Client: The target is a uracil-DNA glycosylase-like domain-containing protein from Spirochaetia.

Target sequence: MLKGFAPIHTANSSVLILGTGPSVVSSLKQQYYGHERNAFWPIMASILAGPIENYEQKWDLLLANDIALWDVLAQFERKGSADSAYTEVIANDLRQFIDEHTQLRIILFNGKKAADLYRRLIGYYPVTVQFETLPSTSPAYTLDIGQKLKLWREAIIHPIQSLQKES

Starting binder: HKPTFLFIFFTPEQVAFATEEQKKELLRLFDILMSLHEKNVGKEPVSDKDMQAFYDTYIAQEALMNEVEDEFDEAEARRRGIRR

Here is the predicted structure of the unmutated complex.
Amino acid sequence: MLKGFAPIHTANSSVLILGTGPSVVSSLKQQYYGHERNAFWPIMASILAGPIENYEQKWDLLLANDIALWDVLAQFERKGSADSAYTEVIANDLRQFIDEHTQLRIILFNGKKAADLYRRLIGYYPVTVQFETLPSTSPAYTLDIGQKLKLWREAIIHPIQSLQKES
Amino acid sequence: HKPTFLFIFFTPEQVAFATEEQKKELLRLFDILMSLHEKNVGKEPVSDKDMQAFYDTYIAQEALMNEVEDEFDEAEARRRGIRR
């Protein structure tokens, strides 16, 4: 059974980033995006201009910028035997999360699969929240790192700058 | 109505599109990932060999999933007369 993590968040989170769910590597390392070749943390460090040398710094970088991090799937487990093998999934209660985070302006999907799972398992699109799908930070998604950074930067910076101007 | 791994990450149309060889390979790679997880869960540190096997298998699985998705999208574009 693969279990996902608790969300990184504050009450003031303005951006929520959603991955698909727990991976074997992330489960073994007990860290979001723990794969050394995953571009997520380098991209965040570049956008938010902060250190990522250890997991506490990664966590602090998101919290200082009111960026929440979670996954669509809370867990999944291979079940059955041989010819009847199947997979069970449990989704995170993302409707409740969204309703409880009144400052949330945008949800960013890390890859198309996260967006597809959200549509199928959650299907909740309130008009107060914008939804965008970004190129996956996974090393299996081979888009040039500069192009990934450009798209991720554009999606994150605009909402953060708007909130800072309102205060 | 109890889905395999494939039906969690693909629509039924995408599963029907994928070749039998692609589907078998995706399921094989998933089984390897689950076996490596079961071997190593609750054990730290994970050996370098097992961690490398996780990296390689995970990348191979995601790459093949992307291949199926890209081929499906290309086929759908051709059916609709959209040029790429």

Consultant: All structures and binding effects here are computed, not measured.

Client: What does Q14R/E62M do to the binder? Gln14 has no lasting target contact, while Glu62 hydrogen-bonds to the target's Ser138 and rests against Ala140.

Consultant: The pair is predicted to weaken binding, so the starting binder remains the template, the best design so far. No reliable pose emerges. Methionine cannot reproduce glutamate's hydrogen bond, which may matter, but neither replacement is isolated.

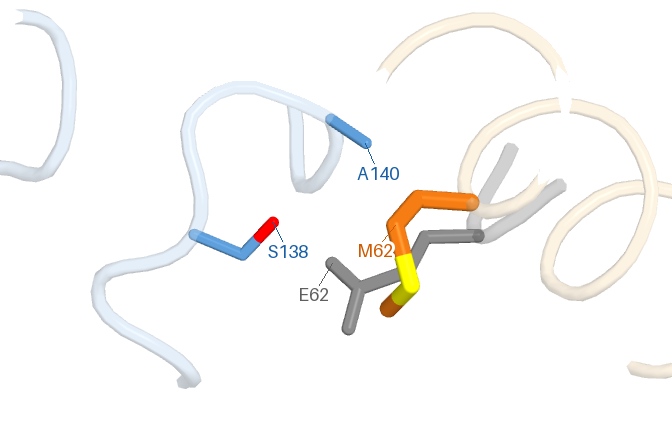
E62M beside target Ser138 and Ala140, with the old side chain gray, the new one orange and target residues blue. The close-ups each come from a single predicted structure, whose polar contacts are dashed; a bond that most other predictions lack is treated as absent in the text.

Client: And F5Y? Phe5's backbone hydrogen-bonds to target Thr87.

Consultant: Predicted binding is about the same, and the template stays. Tyr5 only grazes Thr87, and its added hydroxyl apparently finds nothing useful to do.

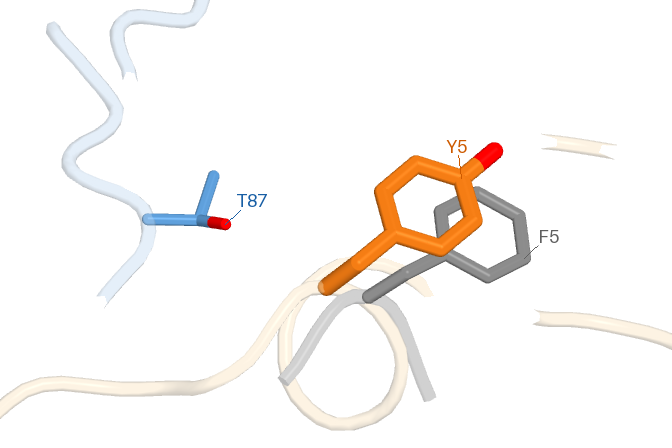
F5Y beside target Thr87.

Client: What about P3K? Pro3, in a loop, shares a backbone hydrogen bond with target Thr87.

Consultant: Binding is predicted to hold level, so Pro3 stays. Lys3 keeps that bond, which needs no particular side chain, but sits near the target's likewise positive Arg120. Contacts gained and lost elsewhere may balance out.

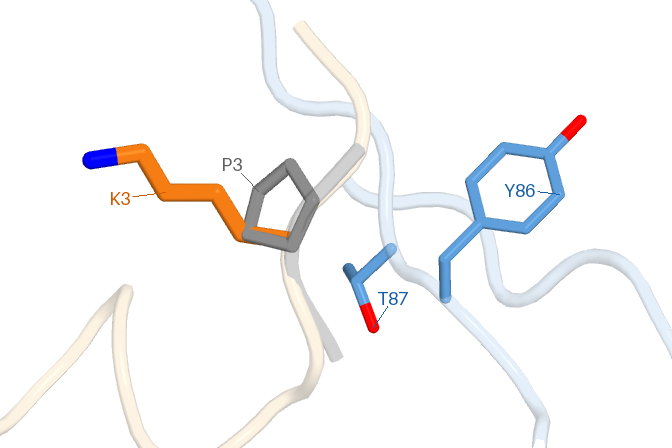
P3K near target Tyr86 and Thr87.

Client: How does Y58T/E69D fare, in helix 4? Tyr58 brushes target Ser23, His35 and Ser138. Glu69 forms a salt bridge with target Lys112, close to the negative Asp116.

Consultant: This variant is predicted to strengthen binding and becomes the template. Thr58 settles against target His35, and Asp69 pairs with target Lys113. The shorter acid may ease repulsion from Asp116, though either replacement could be responsible.

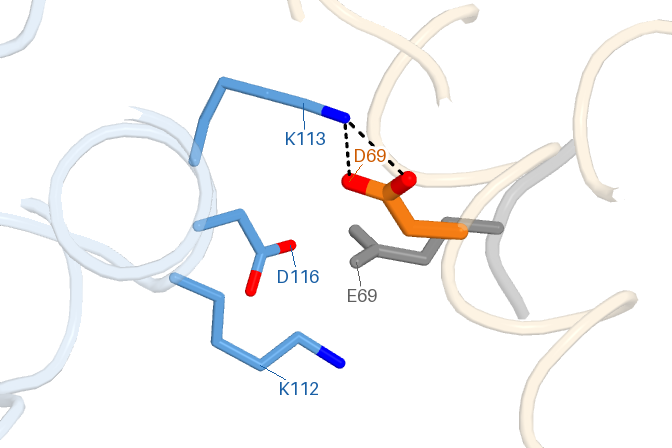
E69D among target Lys112, Lys113 and Asp116.

Client: And F9Y/A63V? Phe9, in helix 1, lies against target Leu73, Lys113 and Leu117, while Ala63 hardly reaches target Ala140.

Consultant: Little change in binding is predicted, and neither is kept. Tyr9 trades Leu73 for target Thr20, and Val63 meets Ala140. Contacts lost at target Arg78 may offset any benefit.

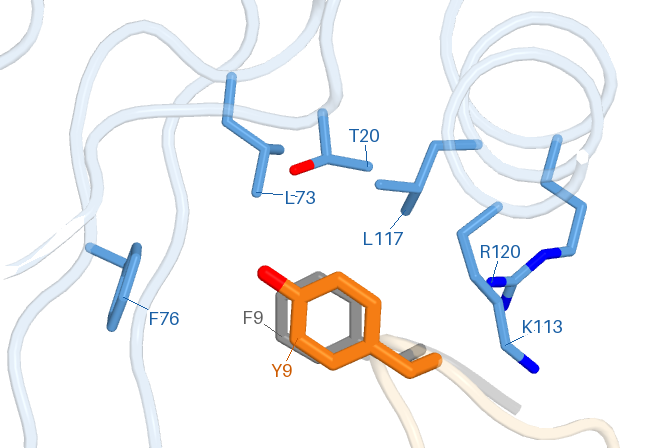
F9Y amid target Thr20, Leu73, Phe76, Lys113, Leu117 and Arg120.

Client: What of F10N? Phe10, in a loop, only skims target Lys113 and Arg120.

Consultant: It is predicted to impair binding, so Phe10 stays. Asn10 still skims Lys113, but binder Lys2 and Pro3 let go of target Tyr86 and Thr87. Perhaps the ring helps position the binder's N-terminal segment.

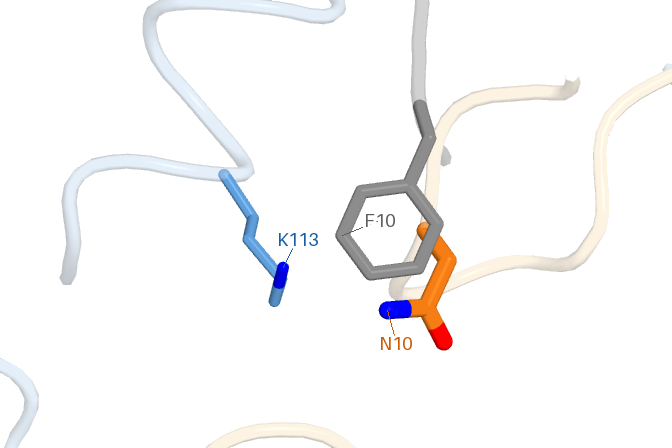
F10N near target Lys113.

Client: What happens with P3Y, at the proline whose backbone bonds to target Thr87?

Consultant: Predicted binding hardly moves, and the template stands. Tyr3 has no persistent target contact, while binder Phe7 gains a backbone hydrogen bond to target Arg120, possibly compensating.

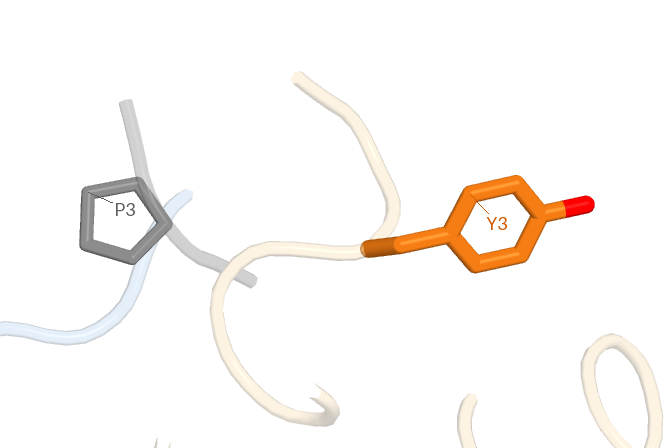
P3Y with the old binder laid onto the new pose, and no target residue close enough to draw.

Client: And M65R? Met65, in helix 4, leans on target Lys113.

Consultant: This replacement is predicted to weaken binding and is dropped. Arg65 finds no stable partner. A positive side chain probably suits the target's Lys112 and Lys113 patch poorly.

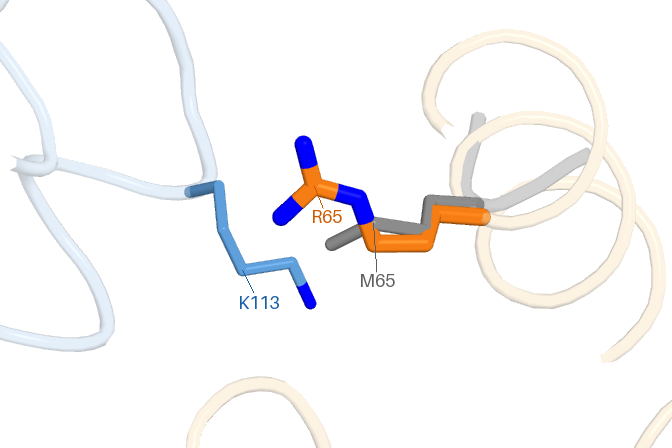
M65R near target Lys113.

Client: How about F10Q, at the phenylalanine that skims target Lys113 and Arg120?

Consultant: It is predicted to weaken binding severely, so Phe10 remains. There is no dependable pose to interpret. As with asparagine, a polar amide may fail to provide the ring's structural support.

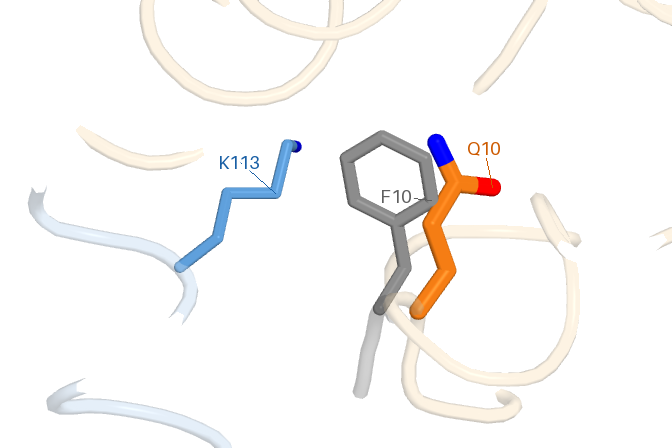
F10Q near target Lys113.

Client: What about F9M? Phe9 touches target Leu73, Lys113 and Leu117, with a backbone hydrogen bond to Lys113.

Consultant: Methionine is predicted to improve binding, and this variant becomes the template. Met9 keeps the bond and the contacts with Lys113 and Leu117. Its flexible, nonpolar chain may fit this surface better than a rigid ring.

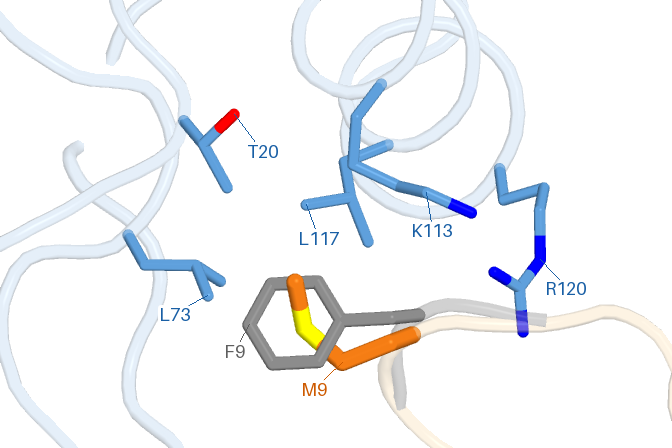
F9M amid target Thr20, Leu73, Lys113, Leu117 and Arg120.

Client: And T4I/T58W? Thr4 lightly touches target Ala85, Tyr86 and Thr87, and Thr58 now just grazes target Val25.

Consultant: Together they are predicted to impair binding greatly, and both are discarded. Ile4 meets target Thr87 and Val89, and Trp58 covers target Ser23, His35, Ser138 and Pro139. Yet binder Lys2, Pro3 and Ile8 lose contacts along the target's Tyr86–Thr87 strand. Added bulk at either site may displace the binder.

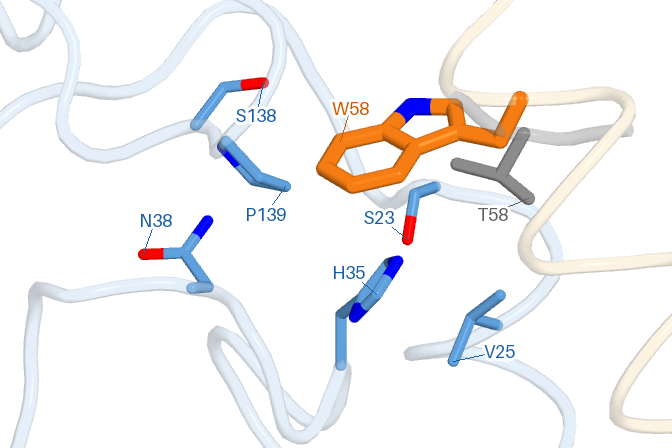
T58W among target Ser23, Val25, His35, Asn38, Ser138 and Pro139.

Client: What does F7D do? Phe7, in helix 1, bonds to target Arg120 through its backbone.

Consultant: It is predicted to strengthen binding and joins the template. Asp7 only brushes Arg120, so the contacts don't explain the gain. Longer-range attraction to this positive region is one possibility.

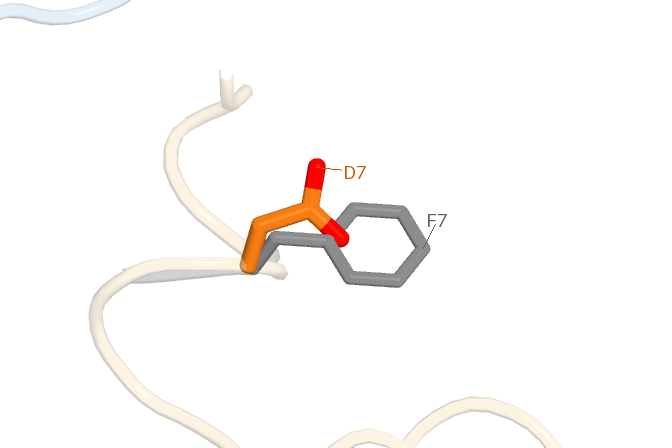
F7D, with no target residue close enough to draw.

Client: And F5Q? Phe5 now rests on target Phe76, alongside its backbone bond to target Thr87.

Consultant: Glutamine is predicted to weaken binding sharply, so Phe5 stays. The backbone bond survives, but Phe76 loses its packing against both this position and binder Met9, which also loosens from target Lys113 and Leu117. Since tyrosine is tolerated, an aromatic ring here probably holds a hydrophobic cluster together.

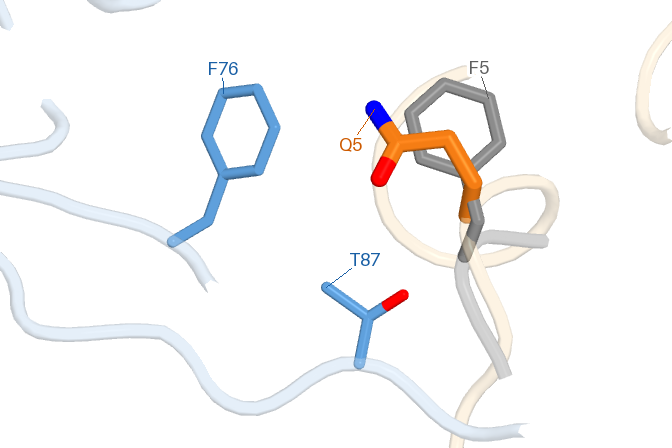
F5Q beside target Phe76 and Thr87.

Client: How does M9Y/F10E fare? Met9 nestles against target Phe76, Lys113 and Leu117, while Phe10 skims target Lys113 and Arg120.

Consultant: The variant is predicted to impair binding heavily and is set aside. Tyr9 reaches target Thr20, Leu73 and Leu117, and Glu10 forms a salt bridge with Lys113, but hydrogen bonds to target Arg78 disappear. Losing Phe10 plausibly costs more than the bridge returns, though losing Met9 may contribute.

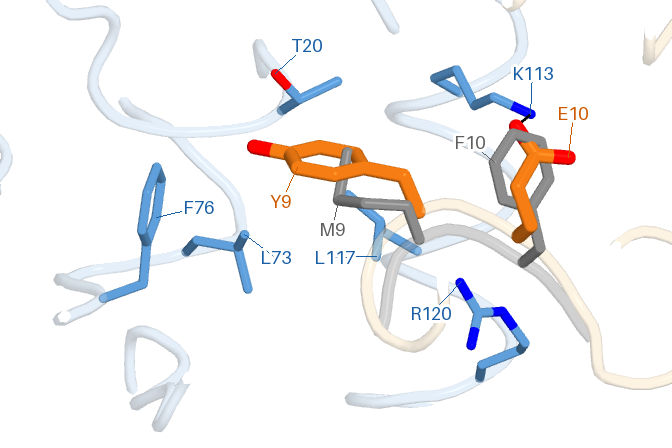
M9Y/F10E amid target Thr20, Leu73, Phe76, Lys113, Leu117 and Arg120.

Client: What about F30Y/I59Y? Phe30, in helix 3, scarcely meets target Arg78 and Thr87. Ile59, in helix 4, sits against target His35, Pro139 and Ala140.

Consultant: Binding is predicted to stay similar, so the template is unchanged. Tyr30 lies on Arg78 and hydrogen-bonds to Thr87, while Tyr59 gives up His35, and binder Asp70 loses its salt bridge to target Lys112. These shifts may cancel.

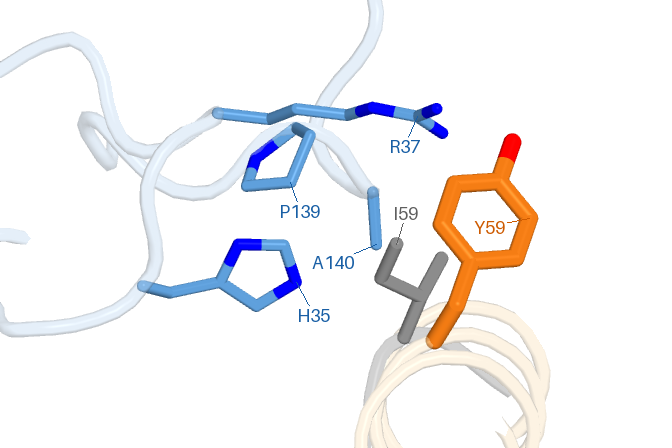
I59Y near target His35, Arg37, Pro139 and Ala140.

Client: And H37R? His37, in helix 3, presses against target Leu2 and Val24.

Consultant: Arginine is predicted to weaken binding, so His37 stays. Arg37 keeps both contacts and hydrogen-bonds to the backbone of target Met1, while binder Met51 leaves target Leu28. A long, charged side chain may be a poor match for this nonpolar patch.

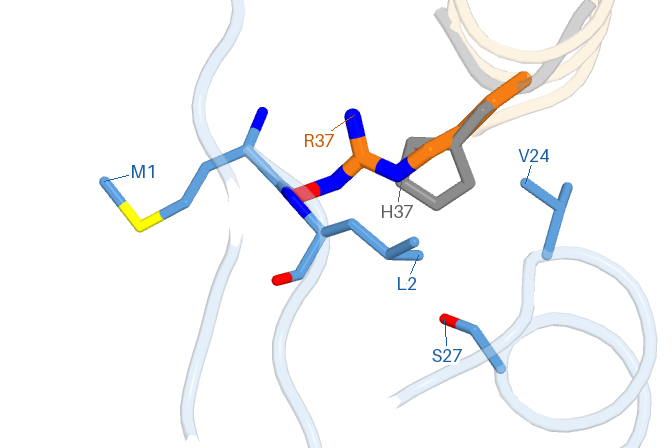
H37R among target Met1, Leu2, Val24 and Ser27.

Client: What happens with F54A? Phe54, in helix 4, lies against target Val24 and Leu28.

Consultant: The replacement is predicted to improve binding and enters the template. Ala54 only grazes target Val24 and Val25, but binder Leu33 now contacts Val24. Removing the ring may let neighboring side chains seat better.

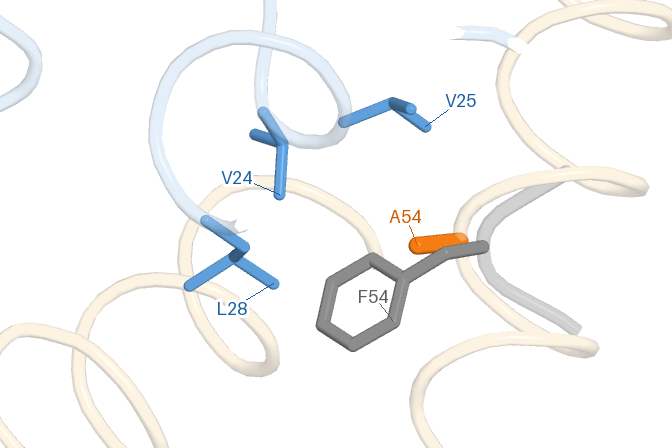
F54A beside target Val24, Val25 and Leu28.

Client: And E38D? Glu38, in helix 3, forms a salt bridge with target Arg78.

Consultant: Predicted binding is essentially unchanged, and Glu38 stays. Asp38 makes the same bridge, suggesting that either length of acid serves.

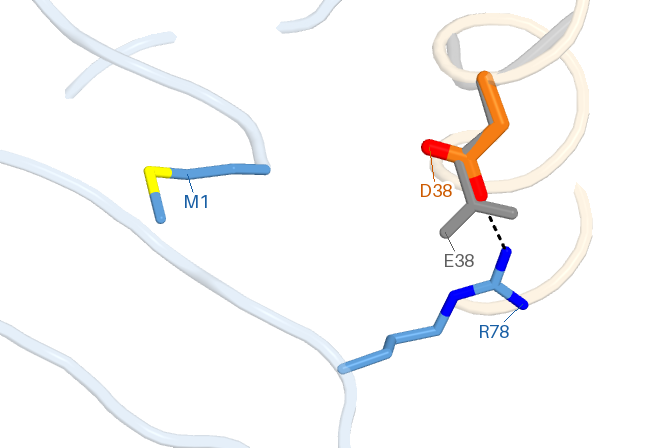
E38D near target Met1 and Arg78.

Client: Which design is best overall?

Consultant: The template carrying F7D/F9M/F54A/Y58T/E69D, which is predicted to bind far better than the starting binder.

Its sequence: HKPTFLDIMFTPEQVAFATEEQKKELLRLFDILMSLHEKNVGKEPVSDKDMQAAYDTTIAQEALMNEVDDEFDEAEARRRGIRR

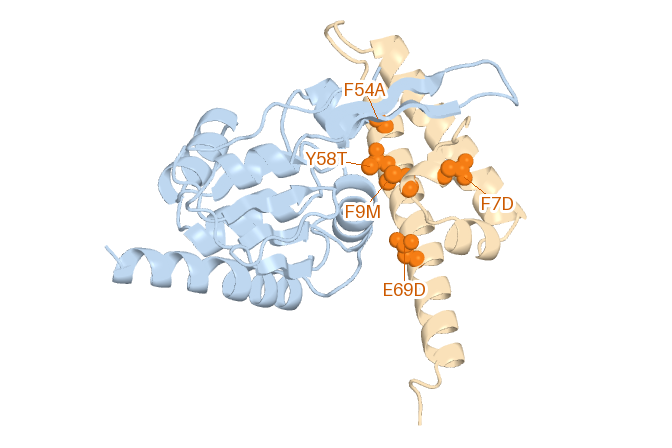
The whole final complex, with the target pale blue, the binder pale orange and side chains that differ from the start as orange spheres.

Client: So what does this target want from a binder?

Consultant: The predictions favor a hydrophobic cluster around target Phe76 and Leu117, supplied by an aromatic residue at binder position 5 and methionine at 9. Nearby, binder Lys2, Pro3 and Ile8 hold the target strand from Tyr86 to Val89. Aspartate is preferred to phenylalanine at 7, and Phe10 is worth keeping despite its slight contact.

They also favor acids facing the target's positive residues: binder Asp31 and Glu38 at Arg78, and Asp69, Asp70 and Asp73 at the Lys112 and Lys113 patch. Binder Leu33, His37, Met51 and Tyr55 cover the target helix from Val24 to Lys29, with a small alanine preferred at 54. Binder Thr58 and Ile59 meet target His35, and binder Glu62 hydrogen-bonds to target Ser138.

The predictions argue against glutamine at binder position 5, polar replacements at 10 and arginine at 37 or 65. T4I/T58W and Q14R/E62M are disfavored as pairs. A new contact is no guarantee of better predicted binding when the binder loosens elsewhere.